The target is a bacterial iron-only hydrogenase system regulator.

Target sequence: MNRRIGVIGIVIEEPRLVSEKVNAIISQHGDIVLGRMGIPRPEYQVGVVSLIIEGTTDEIGSLTGRLGNIPGVTVKSALTTKTLQKEQDHD

Starting antibody Fv, with the heavy and light chains each numbered sequentially: VH: QVQLLESGGGLVQPGRSLRLSCAASGFTLDDHNMHWVRQPPGKGLEWVSGSKAFTGRKVYADSVKGRFTISRDSAKNSLHLQMNSLRVEDTALYYCAKFELHLLSGFGVGRSLDIWGQGTMVTVSS VL: AIRMTQSPSSLSASVGDRVTITCRASQSVLNFLNWYQQKPGKAPNLLIYAASSLQSGVPSRFSGSGSGTDFTLTISSLQPEDFATYYCQQARSYPYTFGGGTKVEIK

The two are predicted to dock like this:
């Protein structure tokens, strides 16, 4: 299992248009989410979400990739650089 | 209305196989992490297996690893548990359950099994 | 796997009593601790998630507290419909282990 711990920063432009989709993707990866903080800035029509995460590289990649495919959503991560555990089994 | 309905339980001899099904309605099963939890008669709850949304990752309790396989059927909106090499100690009521991430105020989250089916009984005896 | 030790295994109490059930984890589970209620012949129902948050529709007489390794479920004024078995469960890491249960009997 190749597990990593870190943070994901999410900037959401026009959050009333996409925030439900963003929240759905986060919820679908909920077993890797340790913490979440969101700050709305409606005066600028933006939202900012910070996640603390712990998961496999595949799980984190799925989360960041799906979020990043949403128009108006920017995703950046800072993850541990060291391998913490062995890779997990697949199907 | 969100529901889970398990089926496929029965009486089998040790060493044989059963396949359990869990039909989901009111939500798309593929969008959620899903779990099997069992309860031997008169005893407590034991987590058995989980299937993660999207990544396809599967997790198992040590007591069933190598014998049980969790899977999904997207066309039928169903979760399955293939149980091979059954043992007497696998006798239990088997529940299907849905994972939920809860968003709290401030900087917090919760994780739970928020929706459960009624269970399907598996009895393994000679 | 994280062991969950629940106590007491059973208790008897009168309607109106304050009831306290404890749950201890063998290692920290942060706030990822759930409480479920199970009535005879029924599936478990989620009562409390994240140690202290009430699930929608759960009466306010139920409360949870604790973090890390030590957790408590409290029923402030026991009602006849609270006759059930209560389970704690950690959701910090797989396998998502349950406590052994506490059977609450009225009177």
């Amino acid at each position: 299992m190749n597990r990593r711990i870190g943070v994901i920063g999410i900037v959401i432009e026009e959050p009333r248009l996409v925030s439900e989709k963003v929240n759905a993707i986060i919820s679908q990866h909920g077993d890797i989410v340790l913490g979440r903080m969101g700050i709305p800035r409606p005066e600028y029509q933006v939202g900012v979400v910070s996640l603390i995460i712990e998961g496999t590289t595949d799980e984190i990649g799925s989360l960041t990739g799906r979020l990043g495919n949403i128009p108006g959503v920017t995703v950046k991560s800072a993850l541990t650089t060291k391998t913490l555990q062995k890779e997990q089994d697949h199907d | 209305q969100v529901q889970l309905l398990e089926s496929g339980g029965g009486l089998v001899q040790p060493g044989r196989s059963l396949r359990l099904s869990c039909a989901a309605s009111g939500f798309t099963l593929d969008d959620h992490n899903m779990h099997w939890v069992r309860q031997p008669p008169g005893k407590g709850l034991e987590w058995v297996s989980g299937s993660k949304a999207f990544t396809g990752r599967k997790v198992y309790a040590d007591s069933v690893k190598g014998r049980f396989t969790i899977s999904r059927d997207s066309a039928k909106n169903s979760l399955h548990l293939q149980m091979n090499s059954l043992r007497v100690e696998d006798t239990a009521l088997y529940y299907c359950a849905k994972f939920e991430l809860h968003l709290l105020s401030g900087f917090g989250v919760g994780r739970s099994l928020d929706i459960w089916g009624q269970g399907t009984m598996v009895t393994v005896s000679s | 796997a994280i062991r969950m030790t629940q106590s007491p295994s059973s208790l008897s109490a009168s309607v109106g009593d304050r009831v306290t059930i404890t749950c201890r984890a063998s290692q920290s589970v942060l706030n990822f601790l759930n409480w479920y209620q199970q009535k005879p012949g029924k599936a478990p129902n989620l009562l409390i998630y994240a140690a202290s948050s009430l699930q929608s529709g759960v009466p306010s007489r139920f409360s949870g507290s604790g973090s890390g390794t030590d957790f408590t479920l409290t029923i402030s004024s026991l009602q006849p419909e609270d006759f059930a078995t209560y389970y704690c469960q950690q959701a910090r890491s797989y396998p998502y282990t349950f406590g052994g249960g506490t059977k609450v009997e009225i009177k």

All structures and changes in binding here are computer predictions, not measurements.

Q: Heavy R57 forms a salt bridge with target E59, and heavy R111 rests against target D31 while hydrogen bonding to the backbone of target G30, D31 and V33. What do R57N and R111W do?

A: Predicted affinity falls sharply, and the starting design stays. The model cannot place the antibody reliably, so the new contacts are unknown. Tryptophan probably cannot reproduce arginine's spread of hydrogen bonds.

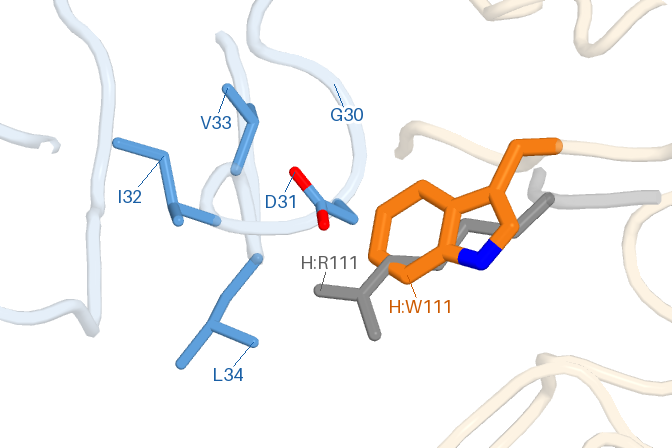
Heavy R111W near target G30, D31 and V33, with the old side chain gray, the new one orange and target residues blue. In every panel, a dashed line is a polar contact in that particular model; some don't hold up in repeat predictions, and the text doesn't count them.

Q: Heavy D31 grazes target Q28, and light Y94 hydrogen bonds to target D31. How do heavy D31L and light Y94F fare?

A: The design comes out behind in the prediction. Heavy L31 is just as peripheral, while light F94 touches target D31 but has no hydroxyl to bond with it. That missing bond is a plausible cost.

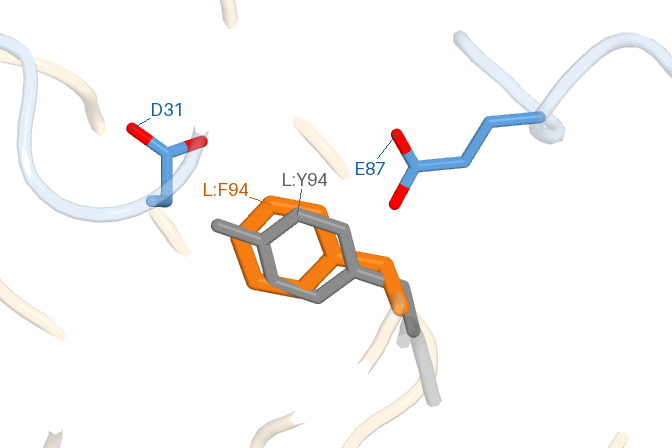
Light Y94F with target D31 and E87.

Q: Heavy K58 lies against target D91, and heavy F99 against target G30 and D31. What follows from K58T and F99M?

A: Predicted affinity drops a long way. Heavy T58 hardly reaches target D91, and heavy R57 switches its salt bridge from target E59 to D58. Heavy M99 keeps both contacts, though a flexible chain may fill the space less well than a flat ring.

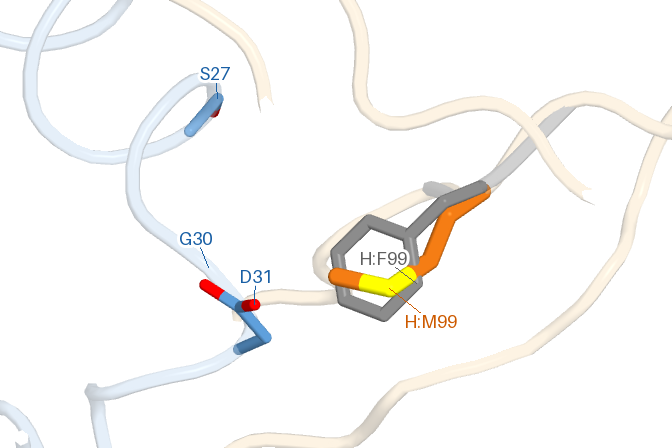
Heavy F99M with target S27, G30 and D31.

Q: Heavy K58 touches target D91, and light F32 touches target L34. What if both become tyrosine, as heavy K58Y and light F32Y?

A: The prediction puts this design behind. Light Y32 adds a hydrogen bond to the backbone of target L34, but heavy Y58 finds no stable partner. Heavy R57 again trades target E59 for D58, and heavy R111 loses its bond to target G30. These losses may outweigh the gain.

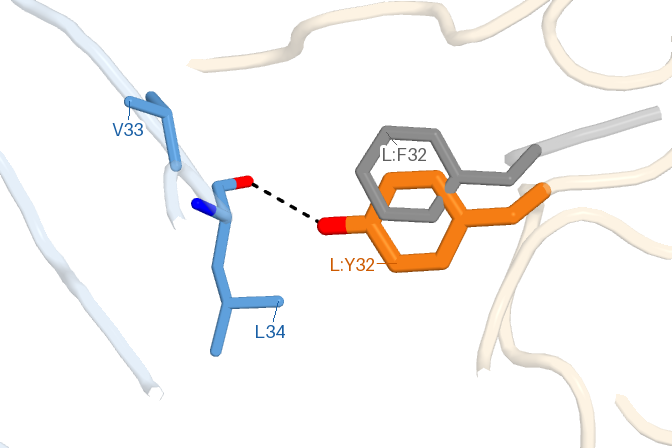
Light F32Y with target V33 and L34.

Q: Heavy K52 makes salt bridges to target D31 and E59, and heavy F54 sits against target Q28 and R66. What happens with K52S and F54Y?

A: Predicted affinity is about level, so the starting design remains. Heavy S52 hydrogen bonds to target D31, and heavy Y54 keeps the ring's contacts while bonding to target Q28. Neutral hydrogen bonds seem able to make up for the salt bridges here.

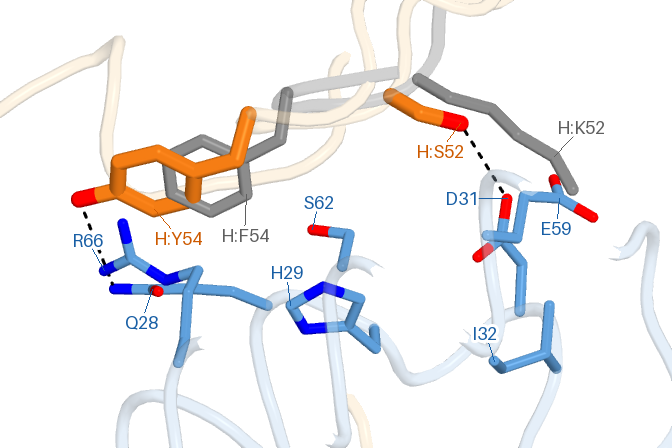
Heavy F54Y and K52S with target Q28, D31, E59 and R66.

Q: Heavy R57 pairs with target E59, while heavy G106 only brushes target R36 and M37. How does a design with R57Q and G106L compare?

A: It roughly ties in the prediction and is not kept. Heavy Q57 still touches target E59 without the salt bridge, heavy L106 stays marginal, and heavy G108 gains a backbone bond to target R36. The charge at heavy 57 may be dispensable.

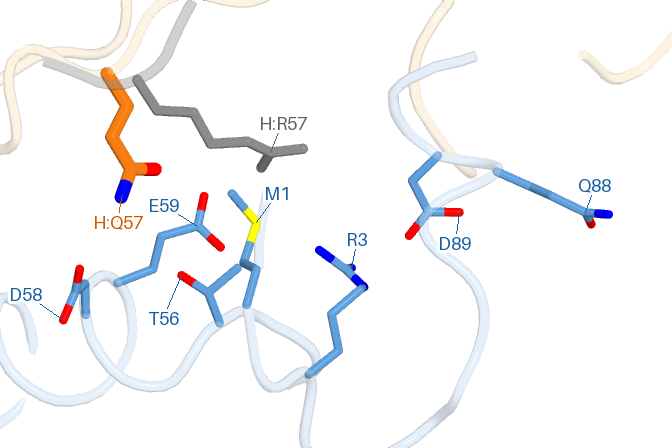
Heavy R57Q with target R3, D58 and E59.

Q: Heavy F54 contacts target Q28 and R66, and light F32 contacts target L34. What about heavy F54Y with light F32L?

A: Predicted affinity hardly moves, and neither replacement is carried forward. Heavy Y54 again bonds to target Q28, while light L32 nearly loses touch with target L34. The effects may cancel, or both may be small.

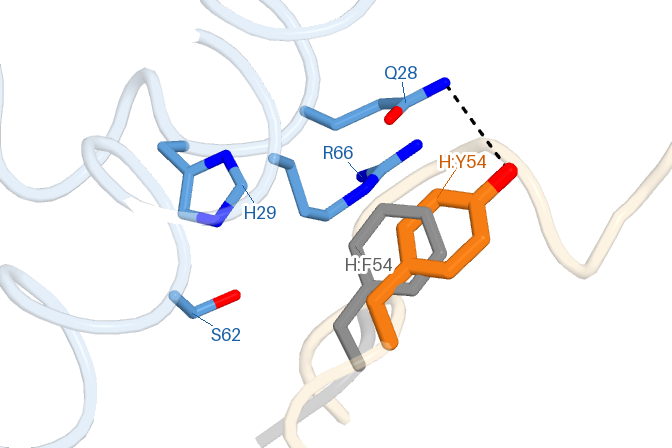
Heavy F54Y with target Q28, H29, S62 and R66.

Q: Heavy K52 forms salt bridges with target D31 and E59, and heavy R57 with E59. What comes of K52N and R57N?

A: Predicted affinity rises, making this the best design so far. Heavy N52 hydrogen bonds to target D31 and the Q28 backbone, and heavy N57 to target E59. The backbone of heavy F54 gains bonds to target S62 and R66. Shorter polar side chains may let this loop, CDR-H2, settle more snugly.

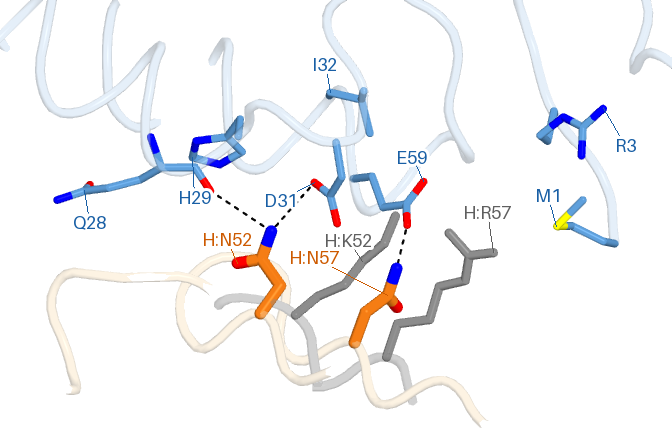
Heavy R57N and K52N with target Q28, D31 and E59.

Q: Heavy F99 meets target G30 and D31. Heavy F107 lies along target G35, R36, M37 and I52, with a backbone bond to R36. What do F99I and F107Y do to this design?

A: It comes out far behind in the prediction. Heavy I99 has no lasting contact, and heavy R111 loses its bond to target D31. Heavy Y107 retains only the backbone bond and the contact with target M37. Poorer packing at both sites is the likely cause.

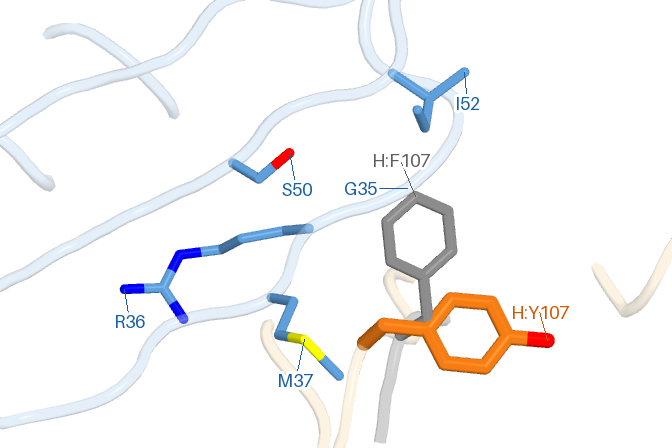
Heavy F107Y with target G35, R36, M37 and I52.

Q: Heavy V109 covers target V33, L34 and G35, and light Y94 touches and hydrogen bonds to target D31. How do heavy V109L and light Y94K fare?

A: Predicted affinity falls steeply. Heavy L109 extends to target R36 and light K94 forms a salt bridge with target D31, but heavy F107 loses its bond to target R36 and its contact with I52. Leucine may crowd the loop, and lysine may be a poor substitute for the ring.

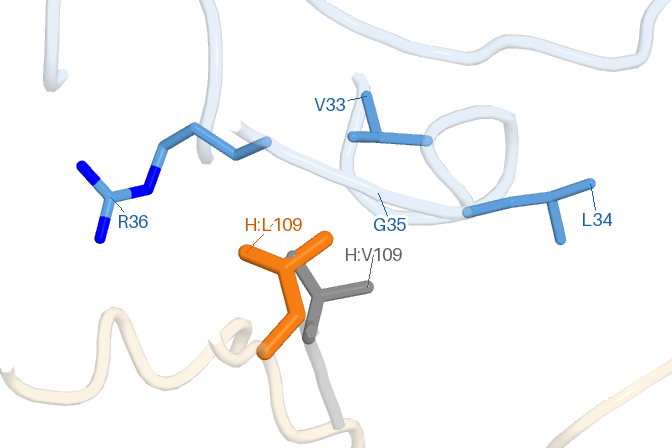
Heavy V109L with target V33, L34, G35 and R36.

Q: Heavy F54 touches target Q28 and R66, with backbone bonds to target S62 and R66. Heavy F99 touches target G30 and D31. What is the result of F54Y with F99L?

A: The design lands well behind in the prediction. Heavy Y54 gains a bond to target Q28 but loses the one to S62. Heavy L99 leaves target G30, and heavy R111 loses its bond to target D31. F54Y appeared in two level designs, so suspicion leans toward F99L.

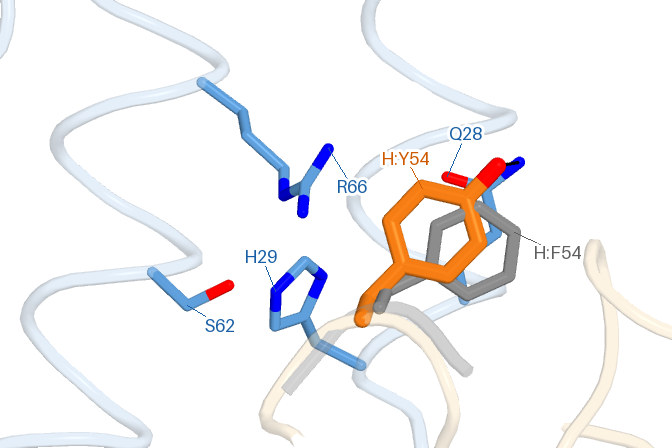
Heavy F54Y with target Q28, H29, S62 and R66.

Q: Heavy T55 rests on target E59, and heavy G106 skims target R36 and M37. What follows from T55S and G106Y?

A: There is a large fall in predicted affinity. Both new residues make only faint contact, and heavy N52 and F54 lose their bonds to target Q28, S62 and R66. Threonine's methyl group may help seat CDR-H2, though the bulky tyrosine could also contribute.

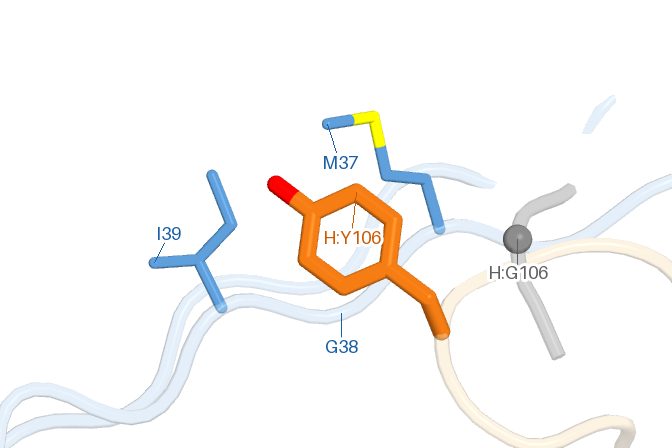
Heavy G106Y with target M37, G38 and I39.

Q: Heavy F54 contacts target Q28, S62 and R66, and heavy T55 contacts target E59. What if F54Y is paired with T55S?

A: Predicted affinity falls. Heavy Y54 stays against target Q28 and R66 but lacks the backbone bonds, heavy S55 only grazes target E59 and S62, and heavy N52 loses its bond to target Q28. The repeated pattern suggests that threonine supports its neighbors.

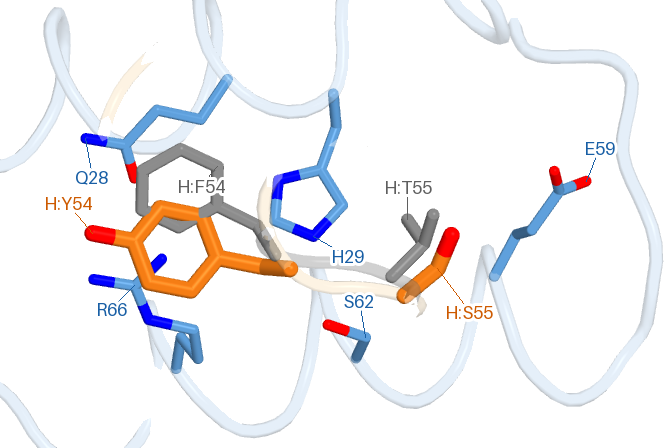
Heavy F54Y and T55S with target Q28, E59, S62 and R66.

Q: Heavy N52 hydrogen bonds to target Q28 and D31, and light Y94 to target D31. How do heavy N52H and light Y94A compare?

A: They leave the design far behind in the prediction. Heavy H52 makes only glancing contacts, light A94 has no steady partner, and heavy F54 loses its backbone bonds. Heavy N33 picks up a bond to target D31, but that apparently cannot cover the losses.

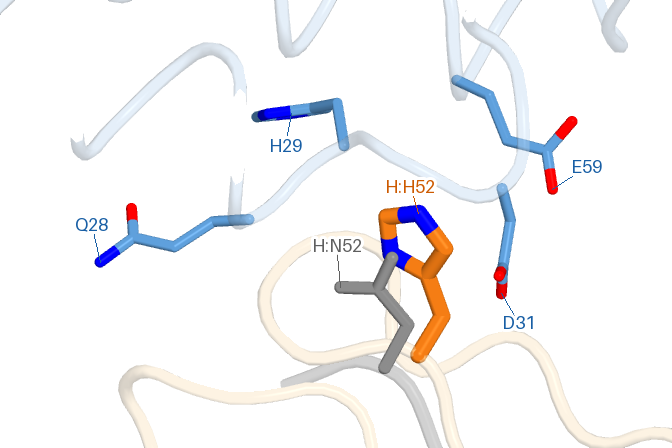
Heavy N52H with target Q28, H29, D31 and E59.

Q: Heavy N57 hydrogen bonds to target E59, and heavy L103 leans on target R36. What happens with N57R and L103F?

A: This design comes out ahead in the prediction and becomes the best design so far. Heavy R57 restores the salt bridge with target E59, although it sits near the like charge of target R3. Heavy F103 spans target N23, I26 and R36. Its broader surface plausibly helps, but the two replacements cannot be separated.

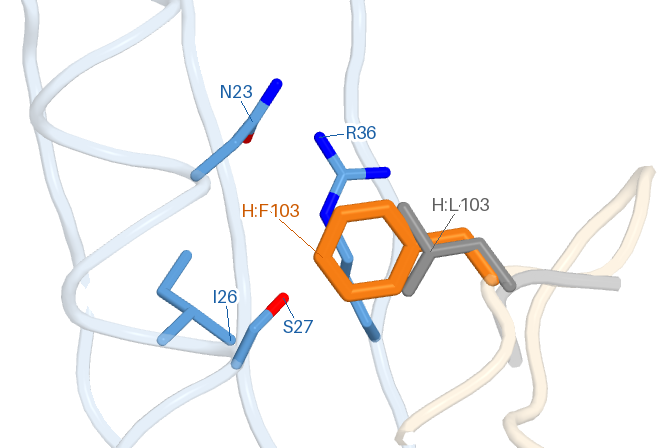
Heavy L103F with target N23, I26, S27 and R36.

Q: Heavy L101 touches target I26, S27, G30 and V33, and heavy F107 touches target M37. What do L101I and F107K bring?

A: Predicted affinity falls by a wide margin. Heavy I101 misses target I26, heavy K107 gives up the packing against target M37 and bonds to R36 through its backbone, and heavy F103 leaves target N23. Lost hydrophobic contact is a likely reason, and lysine may also be unwelcome near the positive target R36.

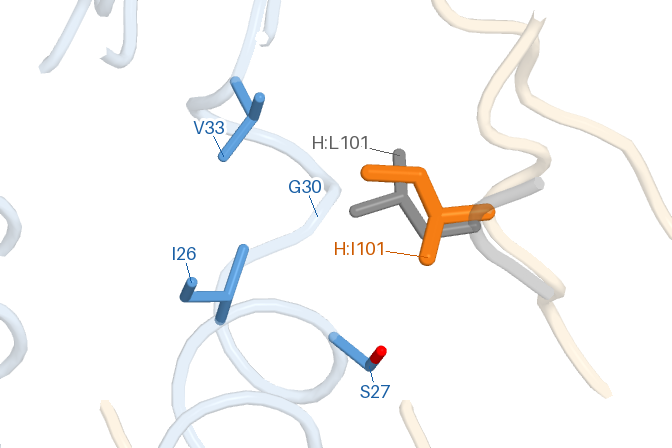
Heavy L101I with target I26, S27, G30 and V33.

Q: Heavy N33 brushes target Q28, G30 and D31, while heavy R111 bonds to the backbone of target G30, D31 and V33. How do N33L and R111L fare?

A: The prediction places the design far behind. Heavy L33 touches target G30 and D31, and heavy L111 only G30. Leucine's side chain cannot donate hydrogen bonds, so losing arginine's network is probably the main cost.

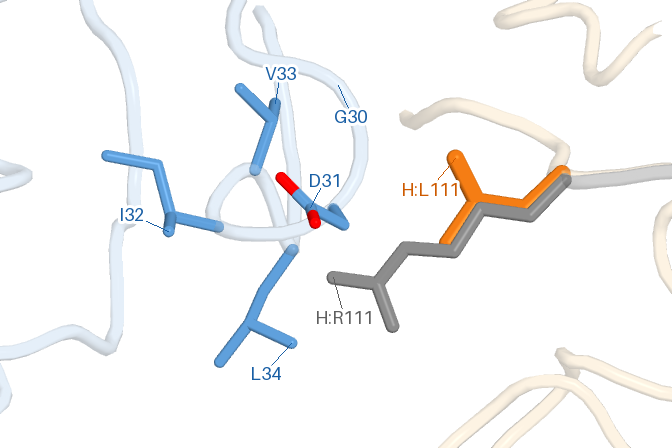
Heavy R111L with target G30, D31 and V33.

Q: Heavy T55 sits against target E59, and light F32 against target L34. What comes of heavy T55K and light F32V?

A: Predicted affinity declines, and the best design so far stays. Neither new residue holds a contact, and heavy N52 and F54 again lose their bonds to target Q28, S62 and R66. Lysine appears no better than serine at seating the loop, and valine may be too short to reach target L34.

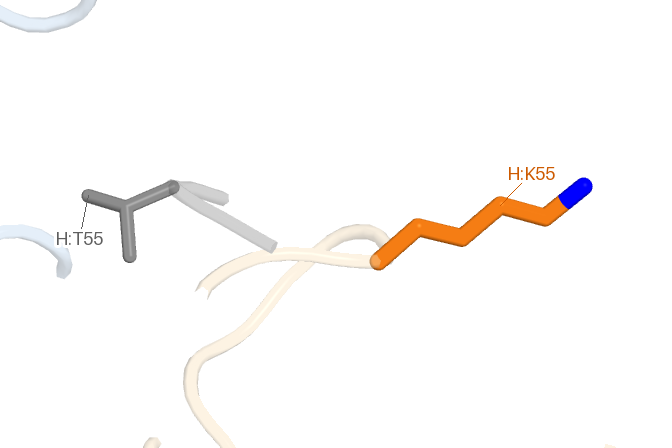
Heavy T55K, with the old binder laid onto the new pose and no target residue close enough to draw.

Q: Which design is best overall?

A: The one carrying heavy K52N and L103F, with heavy 57 back at its original arginine. It is far ahead of the start in predicted affinity, and its interface is modelled with confidence.

Its sequence: VH: QVQLLESGGGLVQPGRSLRLSCAASGFTLDDHNMHWVRQPPGKGLEWVSGSNAFTGRKVYADSVKGRFTISRDSAKNSLHLQMNSLRVEDTALYYCAKFELHFLSGFGVGRSLDIWGQGTMVTVSS VL: AIRMTQSPSSLSASVGDRVTITCRASQSVLNFLNWYQQKPGKAPNLLIYAASSLQSGVPSRFSGSGSGTDFTLTISSLQPEDFATYYCQQARSYPYTFGGGTKVEIK

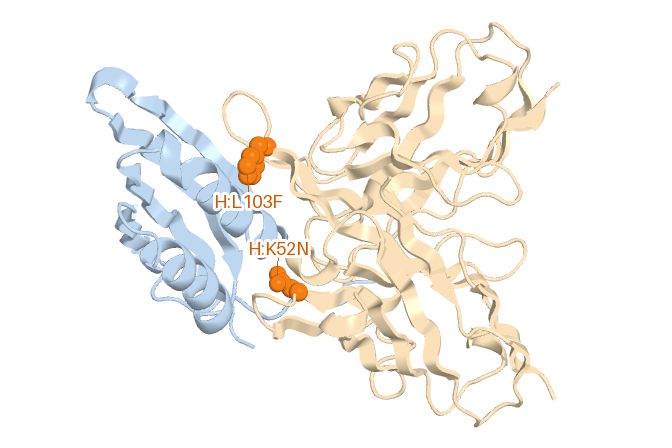
The final complex, with the target pale blue, the binder pale orange and side chains that differ from the start as orange spheres.

Q: What does this target want from a binder?

A: The predictions favor hydrogen bond donors around target D31: arginine at heavy 111 for the nearby backbone, and asparagine at heavy 52 and tyrosine at light 94 for D31 itself. They favor threonine at heavy 55 against target E59, with phenylalanine at heavy 54 against target Q28 and R66. Heavy 57 seems to accept arginine or a neutral amide.

Much of the remaining contact is hydrophobic. The favored residues are heavy F99 over target G30 and D31, heavy L101 and F103 by target I26, heavy V109 and F107 along the target stretch from V33 to M37, and light F32 at target L34.

Replacements came in pairs, so individual effects remain inferences. Still, the predictions argue against replacing heavy R111, F99, F107 or T55, or light Y94. They also discourage accepting a new salt bridge or hydrogen bond when neighboring contacts are lost with it.